Q: The target is a phospholipid-binding protein from Euryarchaeota, or possibly one domain of it: MDTLTITLDFLIFPPTSTCDGGNHSPRIRIAGLRAASVAVMAVNPFQPSCCSFCPWLIWNLPPVHEIPAGIPSEGVVSHPVAAVQGRNDQGTIGYMGPCPPQGSTHRYTFKVYGLDTLLDLPPGSTKDGLIAAMRGHVLQYGDTMAMYSR

The starting nanobody, numbered sequentially like the target, is: DVQLVESGGGLVQPGGSLRLSCAASGFTFSDYAMGWFRQAPGKEREFIGAIMKNIGLAYYAVSEKGRFTISRDNSKNTLYLQMNSLRPEDTAVYYCAALKSLKLYRLPERYDYWGQGTLVTVSS

A model of the two together, with the target as the first chain:
Amino acid sequence: MDTLTITLDFLIFPPTSTCDGGNHSPRIRIAGLRAASVAVMAVNPFQPSCCSFCPWLIWNLPPVHEIPAGIPSEGVVSHPVAAVQGRNDQGTIGYMGPCPPQGSTHRYTFKVYGLDTLLDLPPGSTKDGLIAAMRGHVLQYGDTMAMYSR
Amino acid sequence: DVQLVESGGGLVQPGGSLRLSCAASGFTFSDYAMGWFRQAPGKEREFIGAIMKNIGLAYYAVSEKGRFTISRDNSKNTLYLQMNSLRPEDTAVYYCAALKSLKLYRLPERYDYWGQGTLVTVSS
Repeated sequence: MDTLTITLDFLIFPPTSTCDGGNHSPRIRIAGLRAASVAVMAVNPFQPSCCSFCPWLIWNLPPVHEIPAGIPSEGVVSHPVAAVQGRNDQGTIGYMGPCPPQGSTHRYTFKVYGLDTLLDLPPGSTKDGLIAAMRGHVLQYGDTMAMYSR
Repeated sequence: DVQLVESGGGLVQPGGSLRLSCAASGFTFSDYAMGWFRQAPGKEREFIGAIMKNIGLAYYAVSEKGRFTISRDNSKNTLYLQMNSLRPEDTAVYYCAALKSLKLYRLPERYDYWGQGTLVTVSS
């Protein structure tokens, strides 16, 4: 399994990508990609028994070196890039930015997968559905993280 | 028998537009992803884009940069390619193709069925 280099524009979330702004998904740069499609799972590991809270599920991205910021909160996305999004652990479609309680900190890890195929997984599928659909198809992996305090 | 028949090719001036069609028969069209490829003289067959069977989401080669749009009409068993802002470099034979497995969908050798092609010439 080859390693991807994943880069965000920040180490600390800007308010625009959090509940204190517009909950806009961040730009994600991907280096070393040699796959047929890309999937991203964002995770917040404050609940170890549940494999972390998953605020973003997106897959069937084309093999791009940059995921643009501001992906619309839709199950099927045509612009700015082709993608399918799942139901996050808050029960909504798309990206949910960090919203820690006052005086606390959330850490989001963005897990990025290079896959050998497009997935036949319906929009609105959950994290367990995406994990199962990716099994046997992951060629490359990389991650990065950012933090947000309120 | 499986048939894919492209139409709509022809001569067009630079900057012009063409809409290609691909009529499918002999298989369950809605069960297949569909792709467009082209081949200029002396060059390898080039992936243009593909469209998913279930949700209609299309994927394009990076080089197309928003000039081409793929659509499908499952009720008519027809695949379309809308080409805008055409350039002389777009001159090629254009092929439609059907793909059952989504693995490596950008590779022509993965496609199960092929049309015979339609010629597009972009020239003054």

A: All structures and binding outcomes here are predictions, with no experimental measurements behind them.

Q: What happens with histidine in place of the binder's Tyr59 and asparagine in place of Leu102?

A: Predicted binding is weaker. Tyr59, in CDR2, hydrogen-bonds to the target's Asn60 backbone and rests against Asn60, Pro62, Ala82 and Leu118. Leu102, in CDR3, also covers Leu118. Smaller, more polar side chains probably suit this largely nonpolar patch less well, though the variant cannot be placed reliably. The starting design remains the parent sequence.

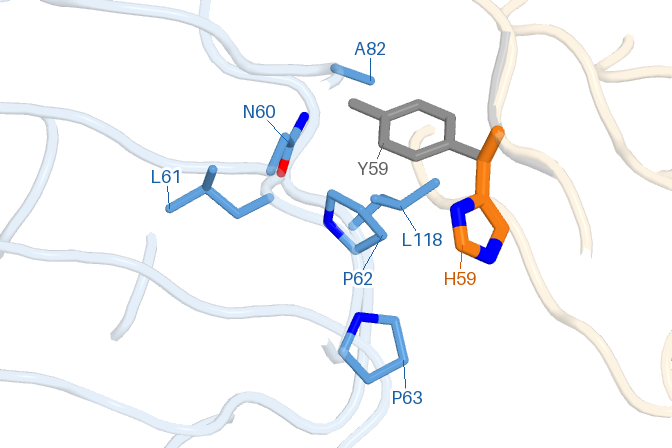
Histidine in place of Tyr59, overlaid on the parent's pose near target Asn60, Pro62 and Leu118, with the old side chain gray, the new orange and the target blue. Dashes in these pictures mark polar contacts in a single prediction; the text goes by what most predictions agree on, which may be fewer bonds.

Q: And phenylalanine in place of Tyr59, with glycine in place of Tyr105?

A: The calculation disfavors this step. Phenylalanine lacks tyrosine's hydrogen-bonding hydroxyl, while glycine removes the CDR3 ring lying against target Ala36 and Leu118. Either loss could matter, and the new contacts are uncertain.

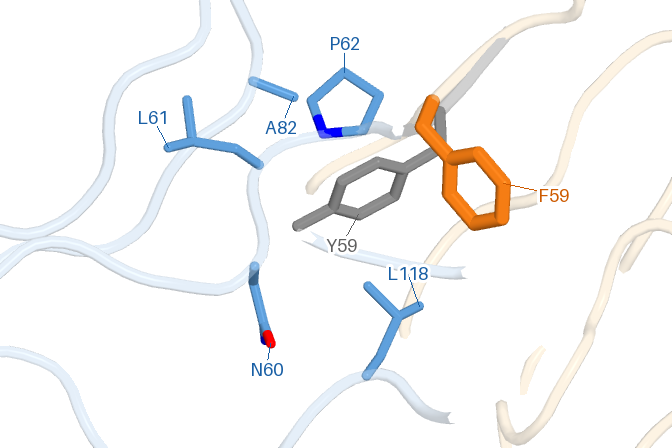
Phenylalanine in place of Tyr59, overlaid on the parent's pose near target Asn60, Pro62 and Ala82.

Q: What about tryptophan in place of Tyr105 and proline in place of Arg106?

A: The pair is expected to reduce affinity. In the parent sequence, Tyr105 meets target Ala36 and Leu118, and Arg106 lies against target Pro63. Tryptophan adds bulk and proline restricts the backbone, so CDR3 may fit differently, but no dependable structure emerges.

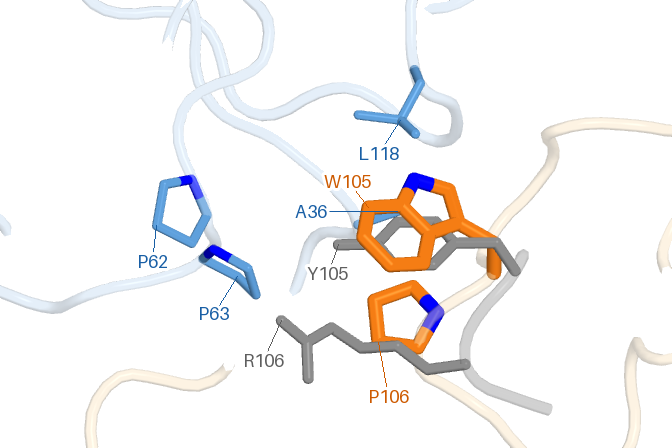
Tryptophan in place of Tyr105 and proline in place of Arg106, near target Ala36, Pro63 and Leu118.

Q: How does histidine in place of Leu102 fare with alanine in place of Lys103?

A: Predicted binding weakens. Both original residues make backbone hydrogen bonds to target Thr117, and Lys103 forms a salt bridge with target Asp116. Alanine cannot supply that charge, and histidine may cover target Leu118 less well than leucine. The variant's placement is unclear.

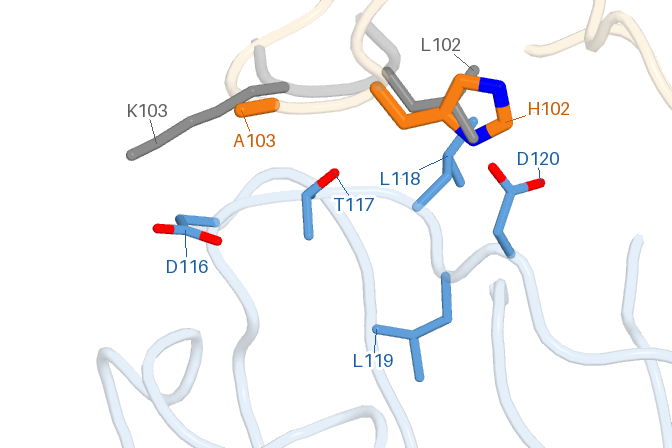
Histidine in place of Leu102 and alanine in place of Lys103, near target Asp116, Thr117 and Leu118.

Q: What does arginine in place of Lys53 do?

A: It is expected to enhance affinity and enters the parent sequence. This CDR2 position keeps its salt bridge with target Asp120, while binder Leu57 loses its packing against target Val76 and Ser78. Arginine's broad guanidinium group may pair better with the carboxylate, but the contacts alone do not explain the gain.

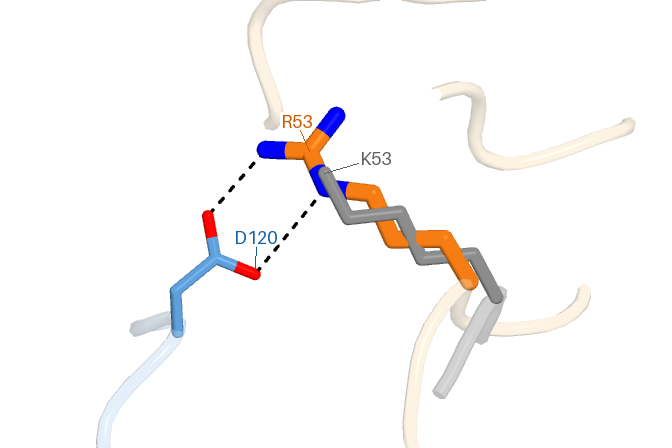
Arginine in place of Lys53, beside target Asp120.

Q: And leucine in place of Ile55, with valine in place of Leu57?

A: Predicted binding is much weaker, with no reliable pose. In CDR2, Ile55 sits against target Val76, and Leu57 against target Ala82 and Ala83. Both substitutions remain hydrophobic, which suggests that reach and branching matter on this surface.

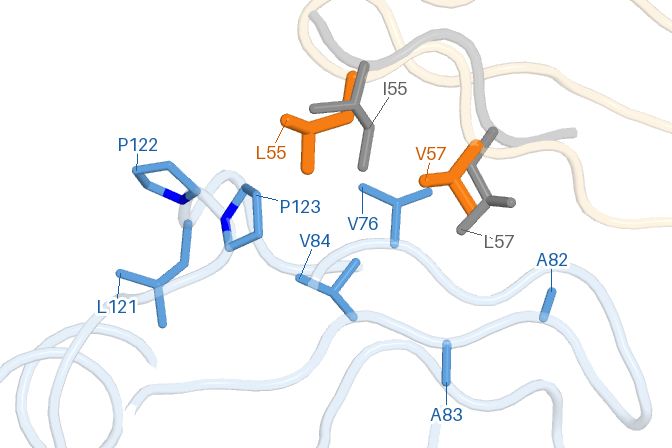
Leucine in place of Ile55 and valine in place of Leu57, near target Val76, Ala82 and Ala83.

Q: What follows from serine in place of Leu102 and histidine in place of Lys103?

A: This step is strongly disfavored by the calculation. The new arrangement is uncertain, but serine offers little to cover target Leu118, and mostly neutral histidine is a poor replacement in the salt bridge to target Asp116.

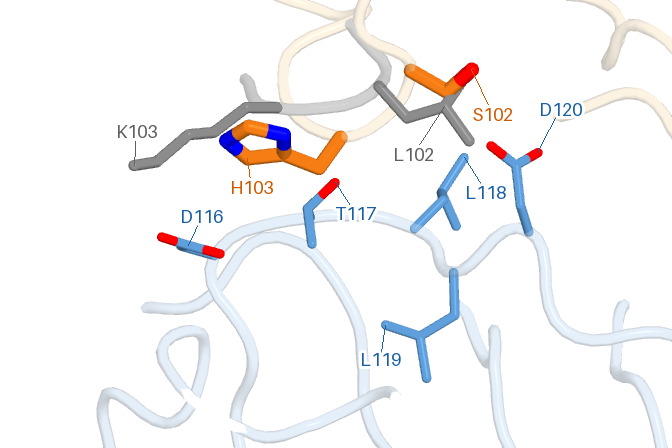
Serine in place of Leu102 and histidine in place of Lys103, overlaid on the parent's pose near target Asp116 and Leu118.

Q: What about aspartate in place of Gly56 and tryptophan in place of Tyr105?

A: Predicted binding is much stronger, and both join the parent sequence. Trp105 keeps the contact with target Leu118 and adds a hydrogen bond to the target's Ala36 backbone, presumably through its indole NH. Asp56 grazes target Val76, where glycine has no steady contact, and binder Leu57 regains its packing there. Neither substitution can take sole credit, although the result suggests that proline is the difficulty in the earlier tryptophan pairing.

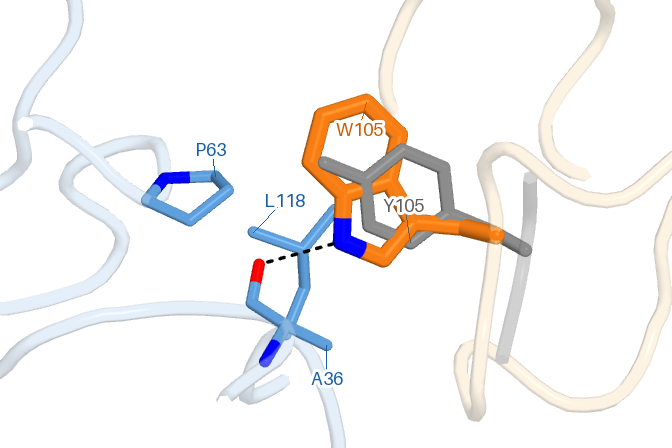
Tryptophan in place of Tyr105, near target Ala36, Pro63 and Leu118.

Q: How about arginine in place of Asp56 and isoleucine in place of Tyr59?

A: They are expected to reduce affinity greatly. Isoleucine cannot reproduce tyrosine's hydrogen bond to target Asn60 or its flat ring, while arginine reverses the charge beside target Val76. Tyr59's broader role makes its loss the likelier cause, but there is no trustworthy pose to check.

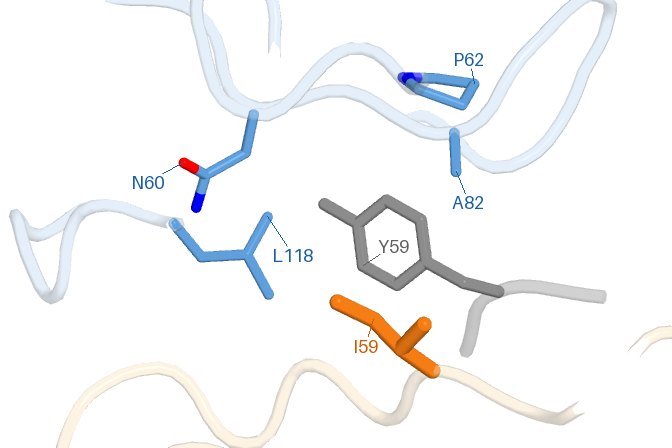
Isoleucine in place of Tyr59, near target Asn60, Pro62, Ala82 and Leu118.

Q: And lysine in place of Asn54, with tyrosine in place of Ile55?

A: The calculation disfavors them. Lys54 presses against target Asp120, which asparagine only brushes. Tyr55 keeps isoleucine's contact with target Val76, reaches Val84 and Pro123, and hydrogen-bonds to Asn60 and the Leu119 backbone. These added contacts leave the decline unexplained.

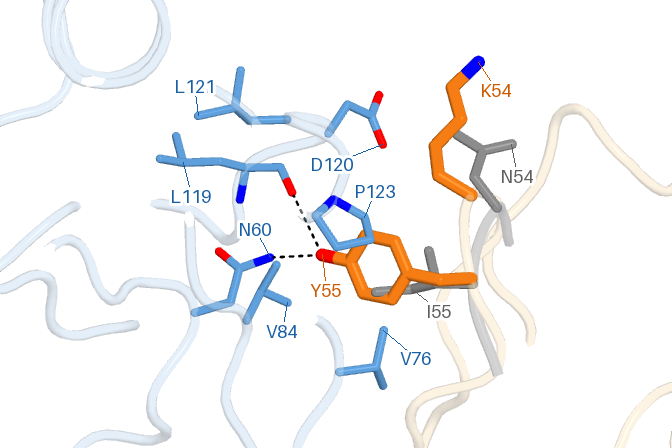
Lysine in place of Asn54 and tyrosine in place of Ile55, near target Asn60, Val76 and Asp120.

Q: What comes of glutamine in place of Met52 and asparagine in place of Arg53?

A: Predicted binding is far weaker, and the geometry is unresolved. Met52 lies against target Leu118, and Arg53 pairs with target Asp120. Two neutral amides probably sacrifice both nonpolar packing and charge pairing in CDR2.

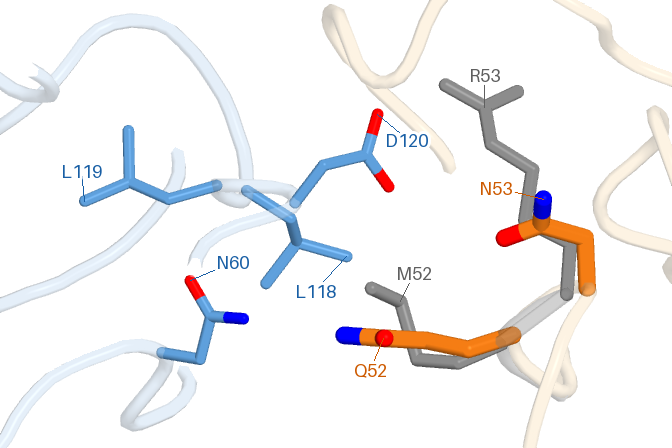
Glutamine in place of Met52 and asparagine in place of Arg53, overlaid on the parent's pose near target Leu118 and Asp120.

Q: What about leucine in place of Ala33 and leucine in place of Arg106?

A: The calculation favors this step, and both carry forward. Leu33, in CDR1, just reaches target Leu118, whereas alanine makes no steady contact. Leu106 retains the packing against target Pro63, whose nonpolar ring may suit an uncharged partner. Binder Tyr59 loses its packing against target Asn60 but keeps the hydrogen bond. The two substitutions' contributions cannot be separated.

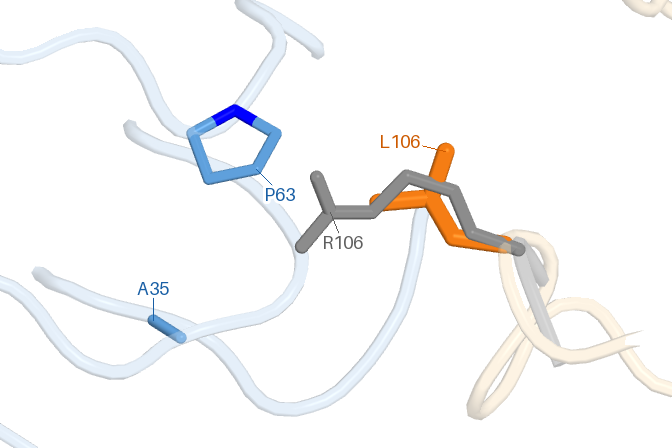
Leucine in place of Arg106, near target Ala35 and Pro63.

Q: And methionine in place of Leu57, with glutamine in place of Tyr59?

A: A large reduction in affinity is expected. Gln59 keeps the hydrogen bond to target Asn60 and the contact with Ala82, but loses Pro62 and Leu118. Met57 trades target Ala82 for Asn60 and Val84, and binder Leu102 loses its backbone bond to target Thr117. This suggests that tyrosine's ring matters beyond its hydrogen bond, though methionine may share the blame.

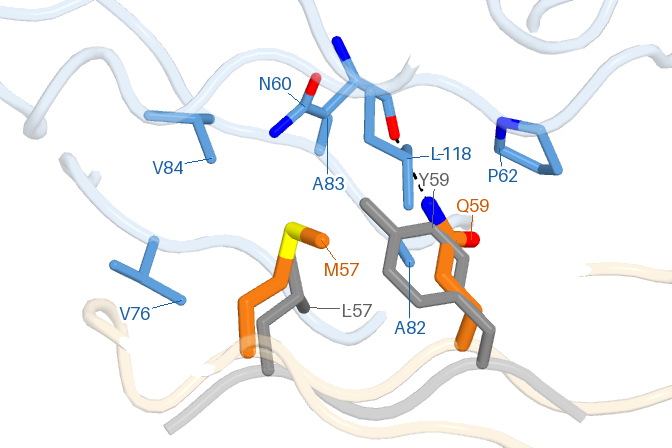
Methionine in place of Leu57 and glutamine in place of Tyr59, near target Asn60, Pro62, Val76 and Leu118.

Q: How does asparagine in place of Arg53 fare with threonine in place of Lys103?

A: The calculation strongly disfavors the pair. Asn53 has no steady target contact, while Thr103 still touches target Asp116 and keeps the backbone bond to Thr117. The salt bridges to Asp120 and Asp116 both disappear, which probably explains the drop.

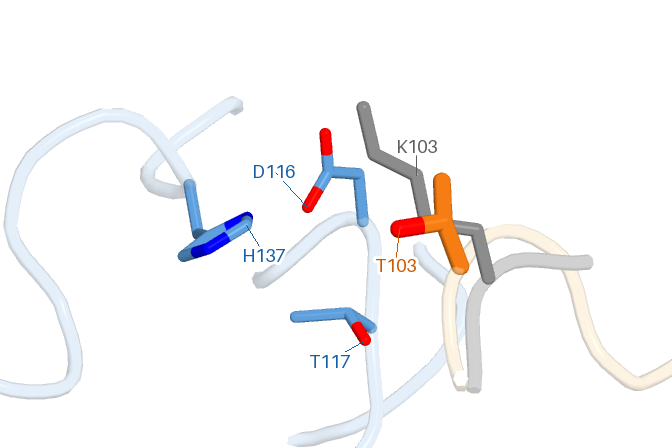
Threonine in place of Lys103, near target Asp116, Thr117 and His137.

Q: What happens with glycine in place of both Asn54 and Leu104?

A: Predicted binding is stronger, so the parent sequence takes both. Gly54 gives up a faint contact with target Asp120, and Gly104 skims target Asp116 as leucine does. Binder Leu102 also loses a backbone hydrogen bond with target Leu118. The contacts do not explain the gain; glycine might relieve strain in the loops.

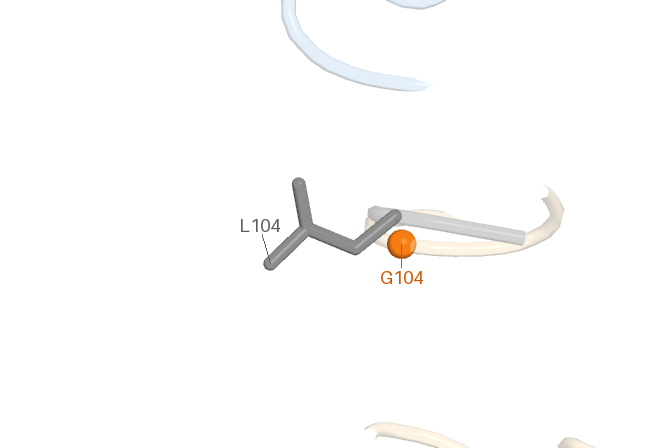
Glycine in place of Leu104, with no target residue close enough to be drawn.

Q: And leucine in place of Met52, with aspartate in place of Lys103?

A: This is expected to reduce affinity, and neither is kept. Leu52 retains methionine's light contacts with target Asn60 and Leu118, but not Leu119 or Asp120. Asp103 keeps only the backbone bond to target Thr117, losing lysine's packing and salt bridge, and it may repel target Asp116.

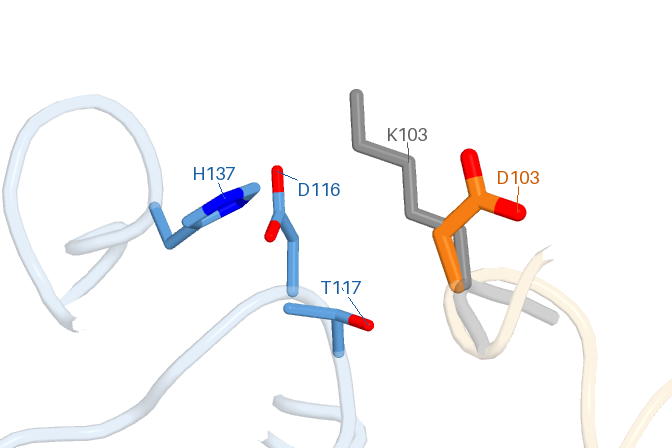
Aspartate in place of Lys103, near target Asp116, Thr117 and His137.

Q: Which design comes out best overall?

A: The one carrying Leu33, Arg53, Gly54, Asp56, Gly104, Trp105 and Leu106. Its predicted binding is much stronger than the starting design's, and its interface is modelled with confidence.

Its sequence is: DVQLVESGGGLVQPGGSLRLSCAASGFTFSDYLMGWFRQAPGKEREFIGAIMRGIDLAYYAVSEKGRFTISRDNSKNTLYLQMNSLRPEDTAVYYCAALKSLKGWLLPERYDYWGQGTLVTVSS

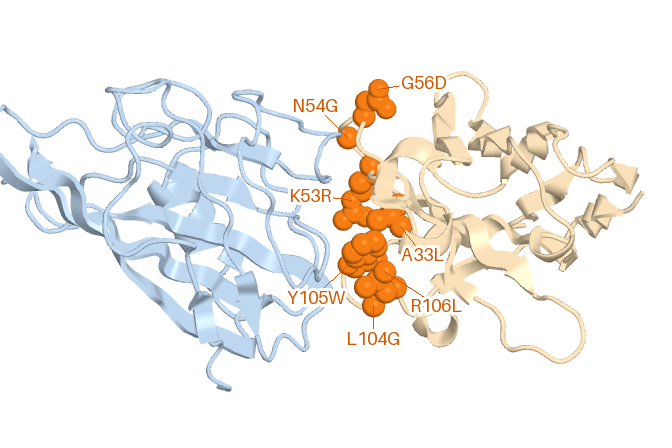
The whole final complex, with the target pale blue, the binder pale orange and side chains that differ from the start as orange spheres.

Q: What does this target want from a binder?

A: The predictions favor two positive charges, Arg53 and Lys103, facing target Asp120 and Asp116. They also favor aromatic residues that both pack and hydrogen-bond: Tyr59 and Trp105 share target Leu118 and bond to the target backbone at Asn60 and Ala36, respectively.

Aliphatic side chains complete the modelled interface. Ile55 meets target Val76 and Pro123, Leu57 meets target Val76, Ala82 and Ala83, and Leu106 meets target Pro63. Leu102 covers target Leu118 and Leu119, while its backbone and that of Lys103 bond to target Thr117. Binder positions 54 and 104 can do without side chains.

The predictions argue against neutralizing the two charges, replacing Tyr59, making position 102 polar or reshaping positions 55 and 57. Those warnings rest on paired substitutions, so each position's share remains an inference.